# Shaping a minibinder against a SiaC family protein

The target surface covered here is mostly helical, with charged side chains, nonpolar patches and a short stretch of loop. It belongs to a SiaC family regulatory phosphoprotein domain-containing protein from unclassified Bacteroidota. The binder has 85 residues and faces it with two helices.

Target: MKPLIIEPTFDTPEIVLDKQKGHFSFSGRSMPENPKEFFNPIIEWIDSYMKNPLNETHVIFKLEYFNTVSSRRIMEILEQFSELLNSGNKIKIDWYYEENDLDMKKAGEEFSIIVGIPIETLIVN

Starting binder: MKKIVSIIIKLRADSKADEKAIKKLLDDLKKAFEDSDDDVEFDYKSDNGIFTLYISMDEDDFFEILLFVAREILRFIKKLEKKKQ

Predicted structure:
Amino acid sequence: MKPLIIEPTFDTPEIVLDKQKGHFSFSGRSMPENPKEFFNPIIEWIDSYMKNPLNETHVIFKLEYFNTVSSRRIMEILEQFSELLNSGNKIKIDWYYEENDLDMKKAGEEFSIIVGIPIETLIVN
Amino acid sequence: MKKIVSIIIKLRADSKADEKAIKKLLDDLKKAFEDSDDDVEFDYKSDNGIFTLYISMDEDDFFEILLFVAREILRFIKKLEKKKQ
């Protein structure tokens, strides 16, 4: 399965989805001008990954900002990964926030409740 | 067999500036659901500073969609309060 690697811009996050290395990360700012064009390949990659996932999947979110349209897509991505819990696979989700950005910490906690998946909130060092 | 549930939410704007901002939020929410491939239908109408939201979804998604919409509205209210300070 080929990795999906998207370089960051000011308006779009870095995406690294690599099954062979076991690396799954979303970092930076998310306010894409064309949200469907940006997120659809990511959603499709994760759909394909779920057909034969690793025994343990570790996902890292290190977002600085995201808008409302991105918020819905992040929720959908988390819902996709939450299906690992139903199949008996292990999932670990780390949600990083800057010490002065308690709104971002709260976002990770709220997504955990909404999706029903454990999310560990961690301070960026 | 799918079961559809519907929610109606009313939001009242306190000013013309708030009306514009609420309209922006609701347009963004409508786009968020339209860009998604799920069965969520979202629409709204406004009358005399009151916005009525109409949301329908599969019963199995009720909790998640309700909490998502509530979260986005709350984030927005906090942003409006920060701008006024």

All structures and binding effects below come from computation, not experiment. Each candidate makes its substitutions in the binder and is compared with the best design so far.

## 1. Ala32 to Tyr

Problem: Is Ala32 to Tyr predicted to benefit binding?

Solution: No, it is strongly detrimental. Ala32, in the first helix, nestles against target Val69 and Arg72. With tyrosine, no reliable bound structure emerges, suggesting there is no room for a ring.

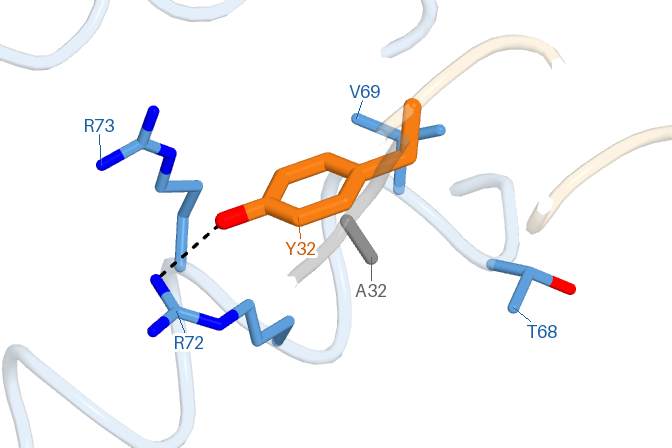
Ala32 to Tyr near target Thr68, Val69, Arg72 and Arg73, with the old side chain gray, the new one orange and target residues blue. Each close-up shows one of several predicted models, with close polar atoms joined by dashes; some don't hold up in repeat predictions, and the text doesn't count them.

## 2. Leu25 to Phe

Problem: Can the Leu25 to Phe variant out-bind the best design so far?

Solution: No, the prediction is a tie. This first-helix leucine has no lasting target contact. Phenylalanine grazes target Thr68, but binder Asp28 and Leu29 stop resting on that residue.

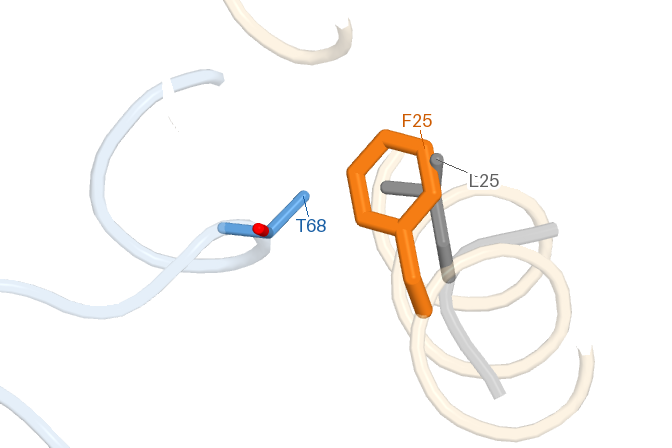
Leu25 to Phe beside target Thr68.

## 3. Asp38 to Lys and Lys79 to Glu

Problem: Are Asp38 to Lys and Lys79 to Glu together an upgrade?

Solution: No, more of a predicted sidegrade. In a binder loop, Asp38 pairs with target Arg72 but lies near the like-charged Glu76. Lysine pairs with target Glu79 instead, trading one salt bridge for another. Binder position 79, in the second helix, makes no consistent contact either way.

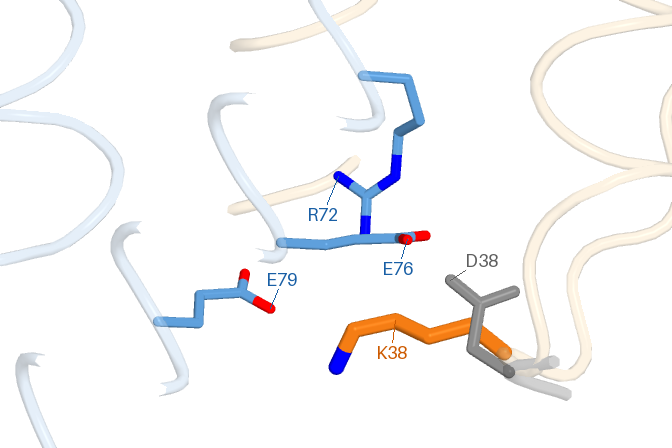
Asp38 to Lys with target Arg72, Glu76 and Glu79.

## 4. Phe68 to Lys

Problem: Is Phe68 to Lys an improvement or a regression?

Solution: A large predicted regression. From the second helix, Phe68 lies against target Ser71, Arg72 and Met75. The lysine variant has no dependable docked position, probably because it replaces a broad nonpolar ring with a positive charge beside an arginine.

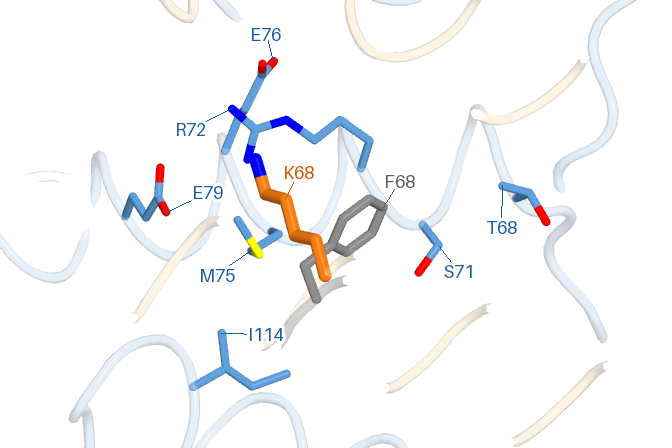
Phe68 to Lys, overlaid on the earlier design's pose, with target Ser71, Arg72 and Met75.

## 5. Lys31 to Ile

Problem: Does Lys31 to Ile help engage the target?

Solution: No, it is computed to be inconsequential. Lys31, in the first helix, touches target Pro35 and Val69. Isoleucine keeps only Val69, so neither the charge nor the proline contact seems essential.

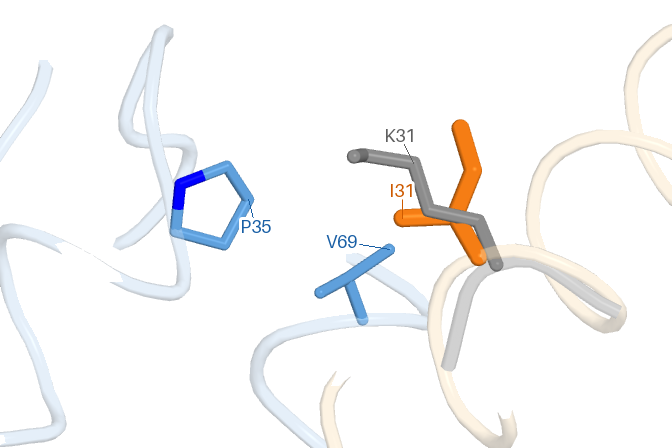
Lys31 to Ile with target Pro35 and Val69.

## 6. Tyr44 to Phe

Problem: Can Tyr44 to Phe beat the best design so far?

Solution: No, it ties in the model. This strand position lies away from the target, so removing the hydroxyl costs no interface contact.

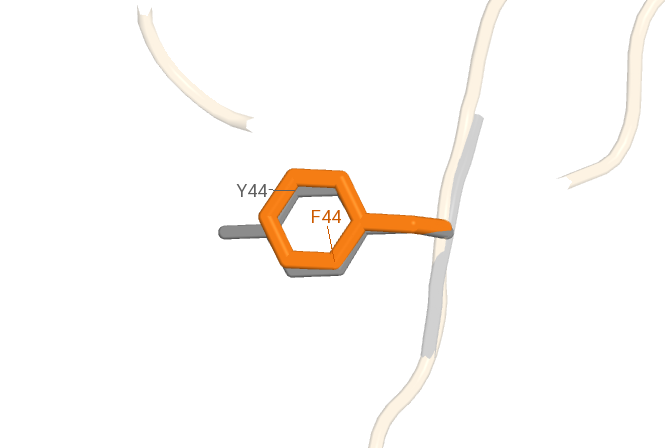
Tyr44 to Phe, with no target residue near enough to draw.

## 7. Glu64 to Tyr

Problem: Is Glu64 to Tyr an upgrade?

Solution: No, a computed sidegrade. Glu64, in the second helix, touches target Ile114 and sits close to the like-charged Glu79. Tyrosine keeps Ile114, reaches target Met75 and hydrogen bonds to Arg72 and Glu79. The contacts do not explain why this brings no gain.

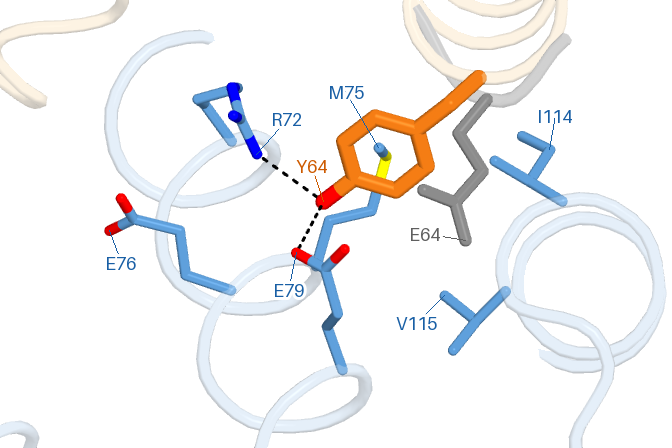
Glu64 to Tyr with target Arg72, Met75, Glu79 and Ile114.

## 8. Glu64 to Arg and Arg71 to Phe

Problem: Do Glu64 to Arg and Arg71 to Phe make an improvement or a regression?

Solution: A predicted improvement, and both are carried forward. Arg64 turns the likely repulsion with target Glu79 into a salt bridge and leans on Met75. Further along the second helix, Arg71 gives up a hydrogen bond to target Ser71 and a salt bridge to Glu110, while its replacement lies across Glu110, Ile113 and Ile114. Either substitution, or both, could account for the gain.

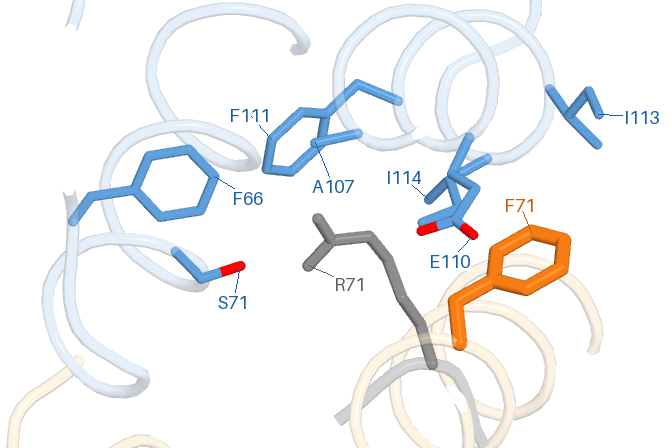
Arg71 to Phe with target Ser71, Glu110, Ile113 and Ile114.

## 9. Phe71 to His

Problem: Is Phe71 to His expected to benefit binding?

Solution: No, it is detrimental. Histidine hydrogen bonds to target Glu110 and touches Ala107 and Ile114, but loses Ile113. A smaller, polar ring seems a poorer match for this largely nonpolar patch.

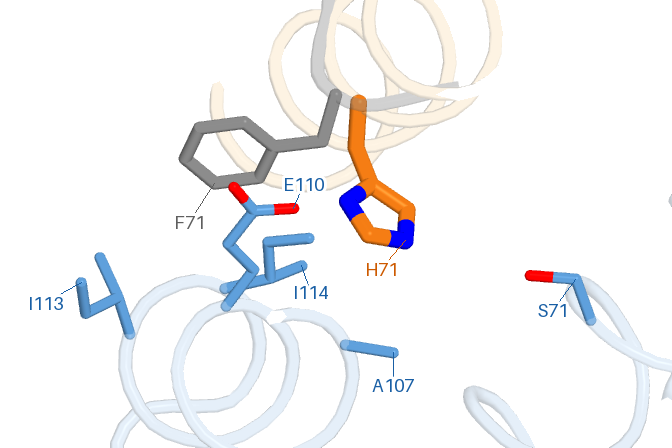
Phe71 to His with target Ala107, Glu110, Ile113 and Ile114.

## 10. Glu72 to Asp

Problem: Can the Glu72 to Asp variant out-bind the best design so far?

Solution: No, it is predicted to fall short. Glu72, in the second helix, hydrogen bonds to target Ser71. Aspartate, one carbon shorter, loses that bond and only brushes Thr68, so reach appears to matter. Binder Asp35 also loses its salt bridge to target Arg73.

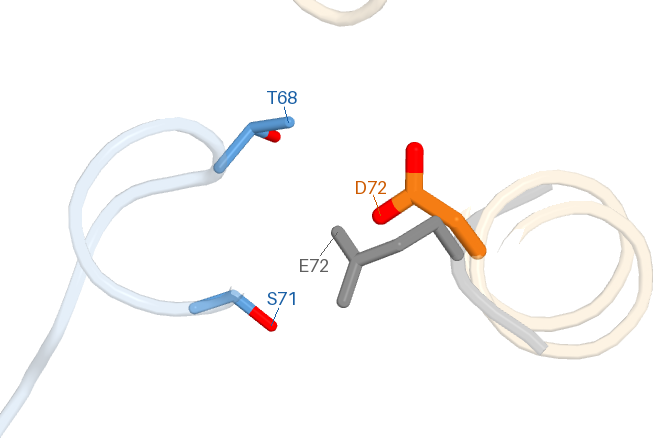
Glu72 to Asp with target Thr68 and Ser71.

## 11. Ile65 to Ala

Problem: Is Ile65 to Ala an upgrade?

Solution: No, the model calls it a sidegrade. This second-helix isoleucine only skims target Arg72, so alanine has little contact to lose.

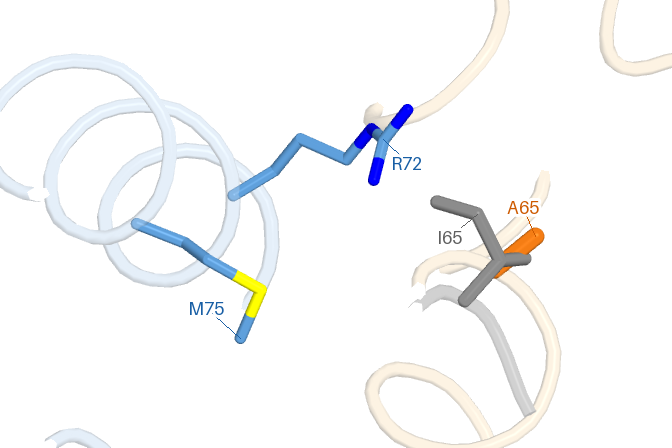
Ile65 to Ala near target Arg72 and Met75.

## 12. Ser36 to Val

Problem: Is Ser36 to Val an improvement or a regression?

Solution: A large predicted improvement, and it is kept. At the end of the first helix, Ser36 makes only glancing contact with target Arg72, Arg73 and Glu76. Valine settles against all three. Charged side chains have nonpolar stems, and valine's methyl groups plausibly fill the space between them.

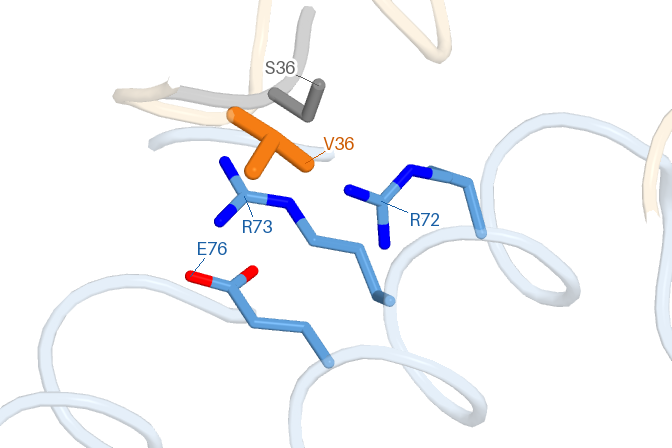
Ser36 to Val with target Arg72, Arg73 and Glu76.

## 13. Lys79 to Glu

Problem: Does Lys79 to Glu, on its own, benefit binding?

Solution: No, it is inconsequential in the prediction. Both side chains merely graze target Tyr65, consistent with an edge position where charge matters little.

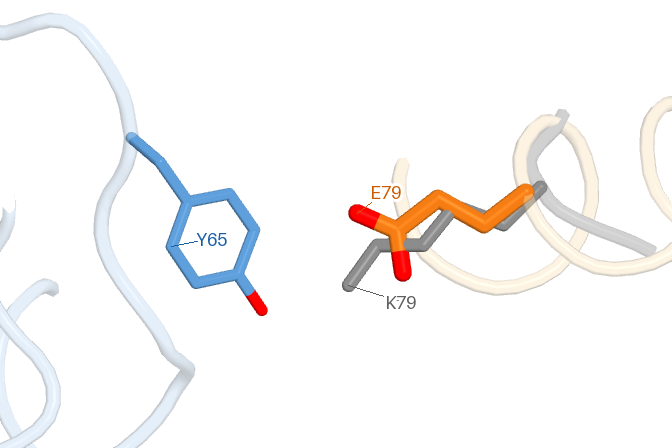
Lys79 to Glu beside target Tyr65.

## 14. Arg75 to Met

Problem: Can Arg75 to Met outdo the best design so far?

Solution: No, its computed binding falls short. Arg75, in the second helix, rests on target Phe66 and hydrogen bonds to its backbone. Methionine cannot donate that bond and touches target Asp103 instead, while binder Phe71 slips off target Ile114. Both losses may contribute.

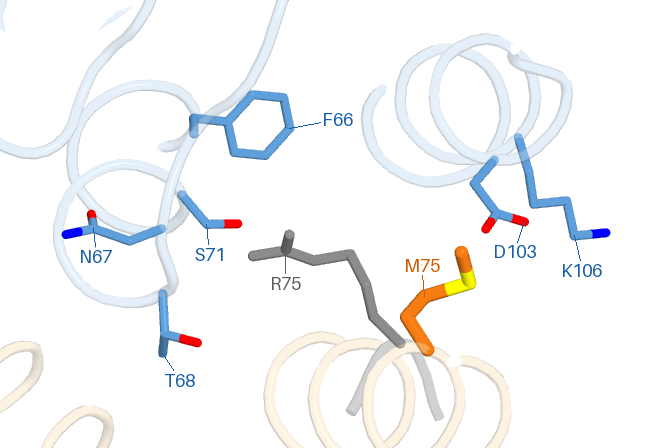
Arg75 to Met with target Phe66 and Asp103.

## 15. Phe71 to Leu

Problem: Is Phe71 to Leu an upgrade?

Solution: No, a predicted downgrade. In this design Phe71 covers target Ala107, Glu110, Phe111 and Ile114, whereas leucine reaches only Glu110 and Ile114. Taken with the histidine candidate, this suggests the patch wants both breadth and nonpolar character.

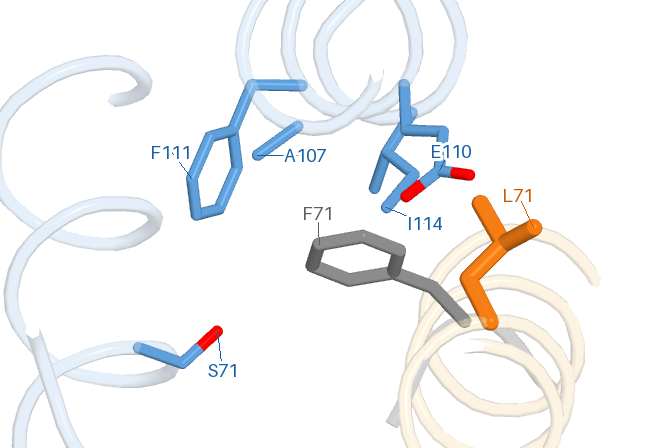
Phe71 to Leu with target Ala107, Glu110, Phe111 and Ile114.

## 16. Lys78 to Ser

Problem: Is Lys78 to Ser an improvement or a regression?

Solution: A modelled improvement, and it is carried forward. Lys78, late in the second helix, forms a salt bridge with target Asp103 but sits near the like-charged Lys106. Serine hydrogen bonds to Asp103 without that repulsion, and binder Arg75 gains a salt bridge to target Glu110. Either effect may help.

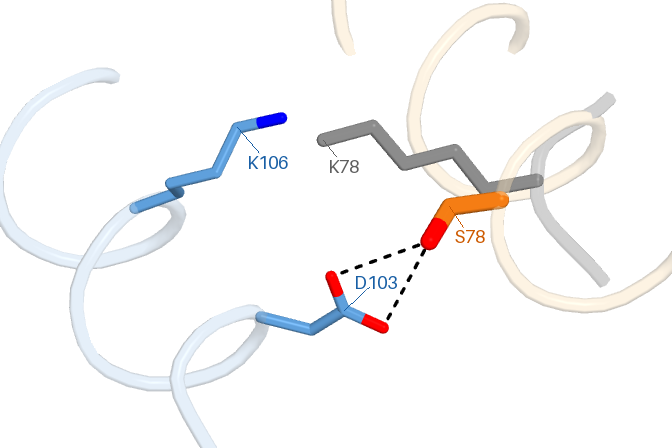
Lys78 to Ser with target Asp103 and Lys106.

## 17. Arg64 to Glu and Phe68 to Ala

Problem: Are Arg64 to Glu and Phe68 to Ala together predicted to benefit binding?

Solution: No, they are strongly detrimental. Glu64 pairs with target Arg72, but faces the like-charged Glu79 where arginine had a salt bridge. Ala68 keeps target Met75 but loses Ser71 and Arg72. The blame cannot be divided, though the result fits the earlier cost of replacing Phe68.

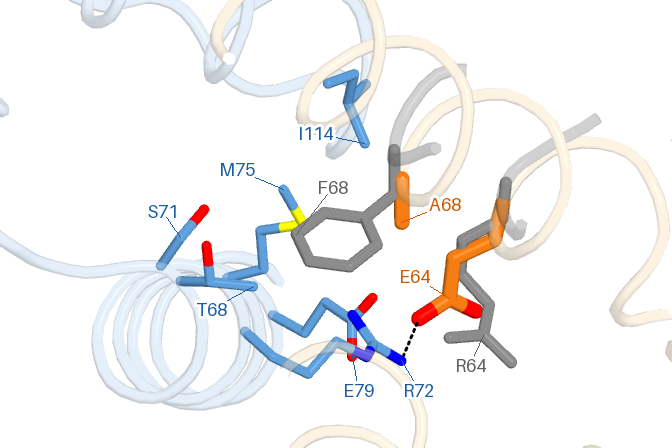
Arg64 to Glu and Phe68 to Ala with target Ser71, Arg72, Met75 and Glu79.

## 18. Ile77 to Leu

Problem: Can the Ile77 to Leu variant out-bind the best design so far?

Solution: No, a tie is predicted. Neither of these similar side chains engages the target from this second-helix position.

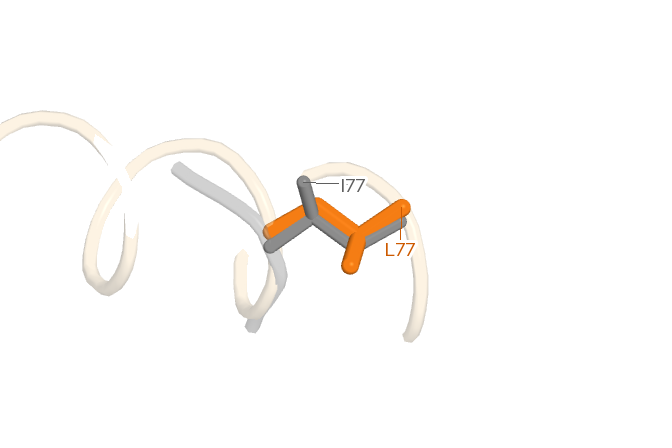
Ile77 to Leu, with no target residue within drawing range.

## What this target wants

The best design overall is candidate 16, carrying Ser36 to Val, Glu64 to Arg, Arg71 to Phe and Lys78 to Ser. It is predicted to bind far better than the start, with a confidently modelled interface.

Final binder: MKKIVSIIIKLRADSKADEKAIKKLLDDLKKAFEDVDDDVEFDYKSDNGIFTLYISMDEDDFFRILLFVAFEILRFISKLEKKKQ

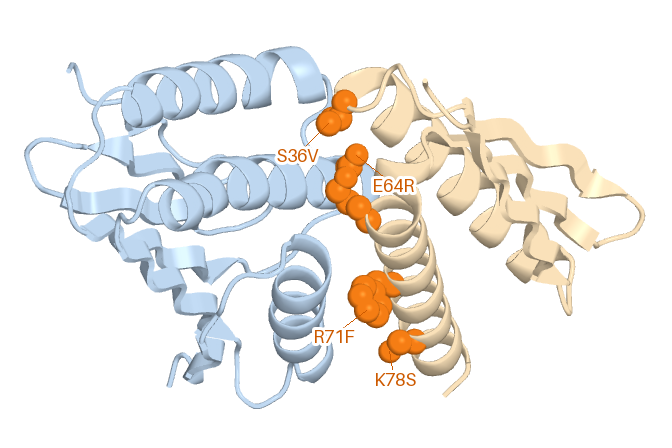
The final complex, with the target pale blue, the binder pale orange and side chains that differ from the start as orange spheres.

The predictions favor two phenylalanines on the binder's second helix: Phe68 against target Ser71, Arg72 and Met75, and Phe71 against target Glu110, Ile113 and Ile114. On the first helix they favor compact nonpolar residues, with Ala32 close to target Arg72 and Val36 among target Arg72, Arg73 and Glu76.

Around this core, they favor polar groups with the right reach: binder Glu72 for target Ser71, Arg75 for target Phe66 and Glu110, and a small, neutral Ser78 for target Asp103. Binder Arg64 complements target Glu79, though its contribution is never isolated.

They argue against a bulky ring at binder position 32, lysine at 68, histidine or leucine at 71, a shorter acid at 72 and methionine at 75. The substitutions tried at positions with little or no target contact on either side of the change leave predicted binding about the same.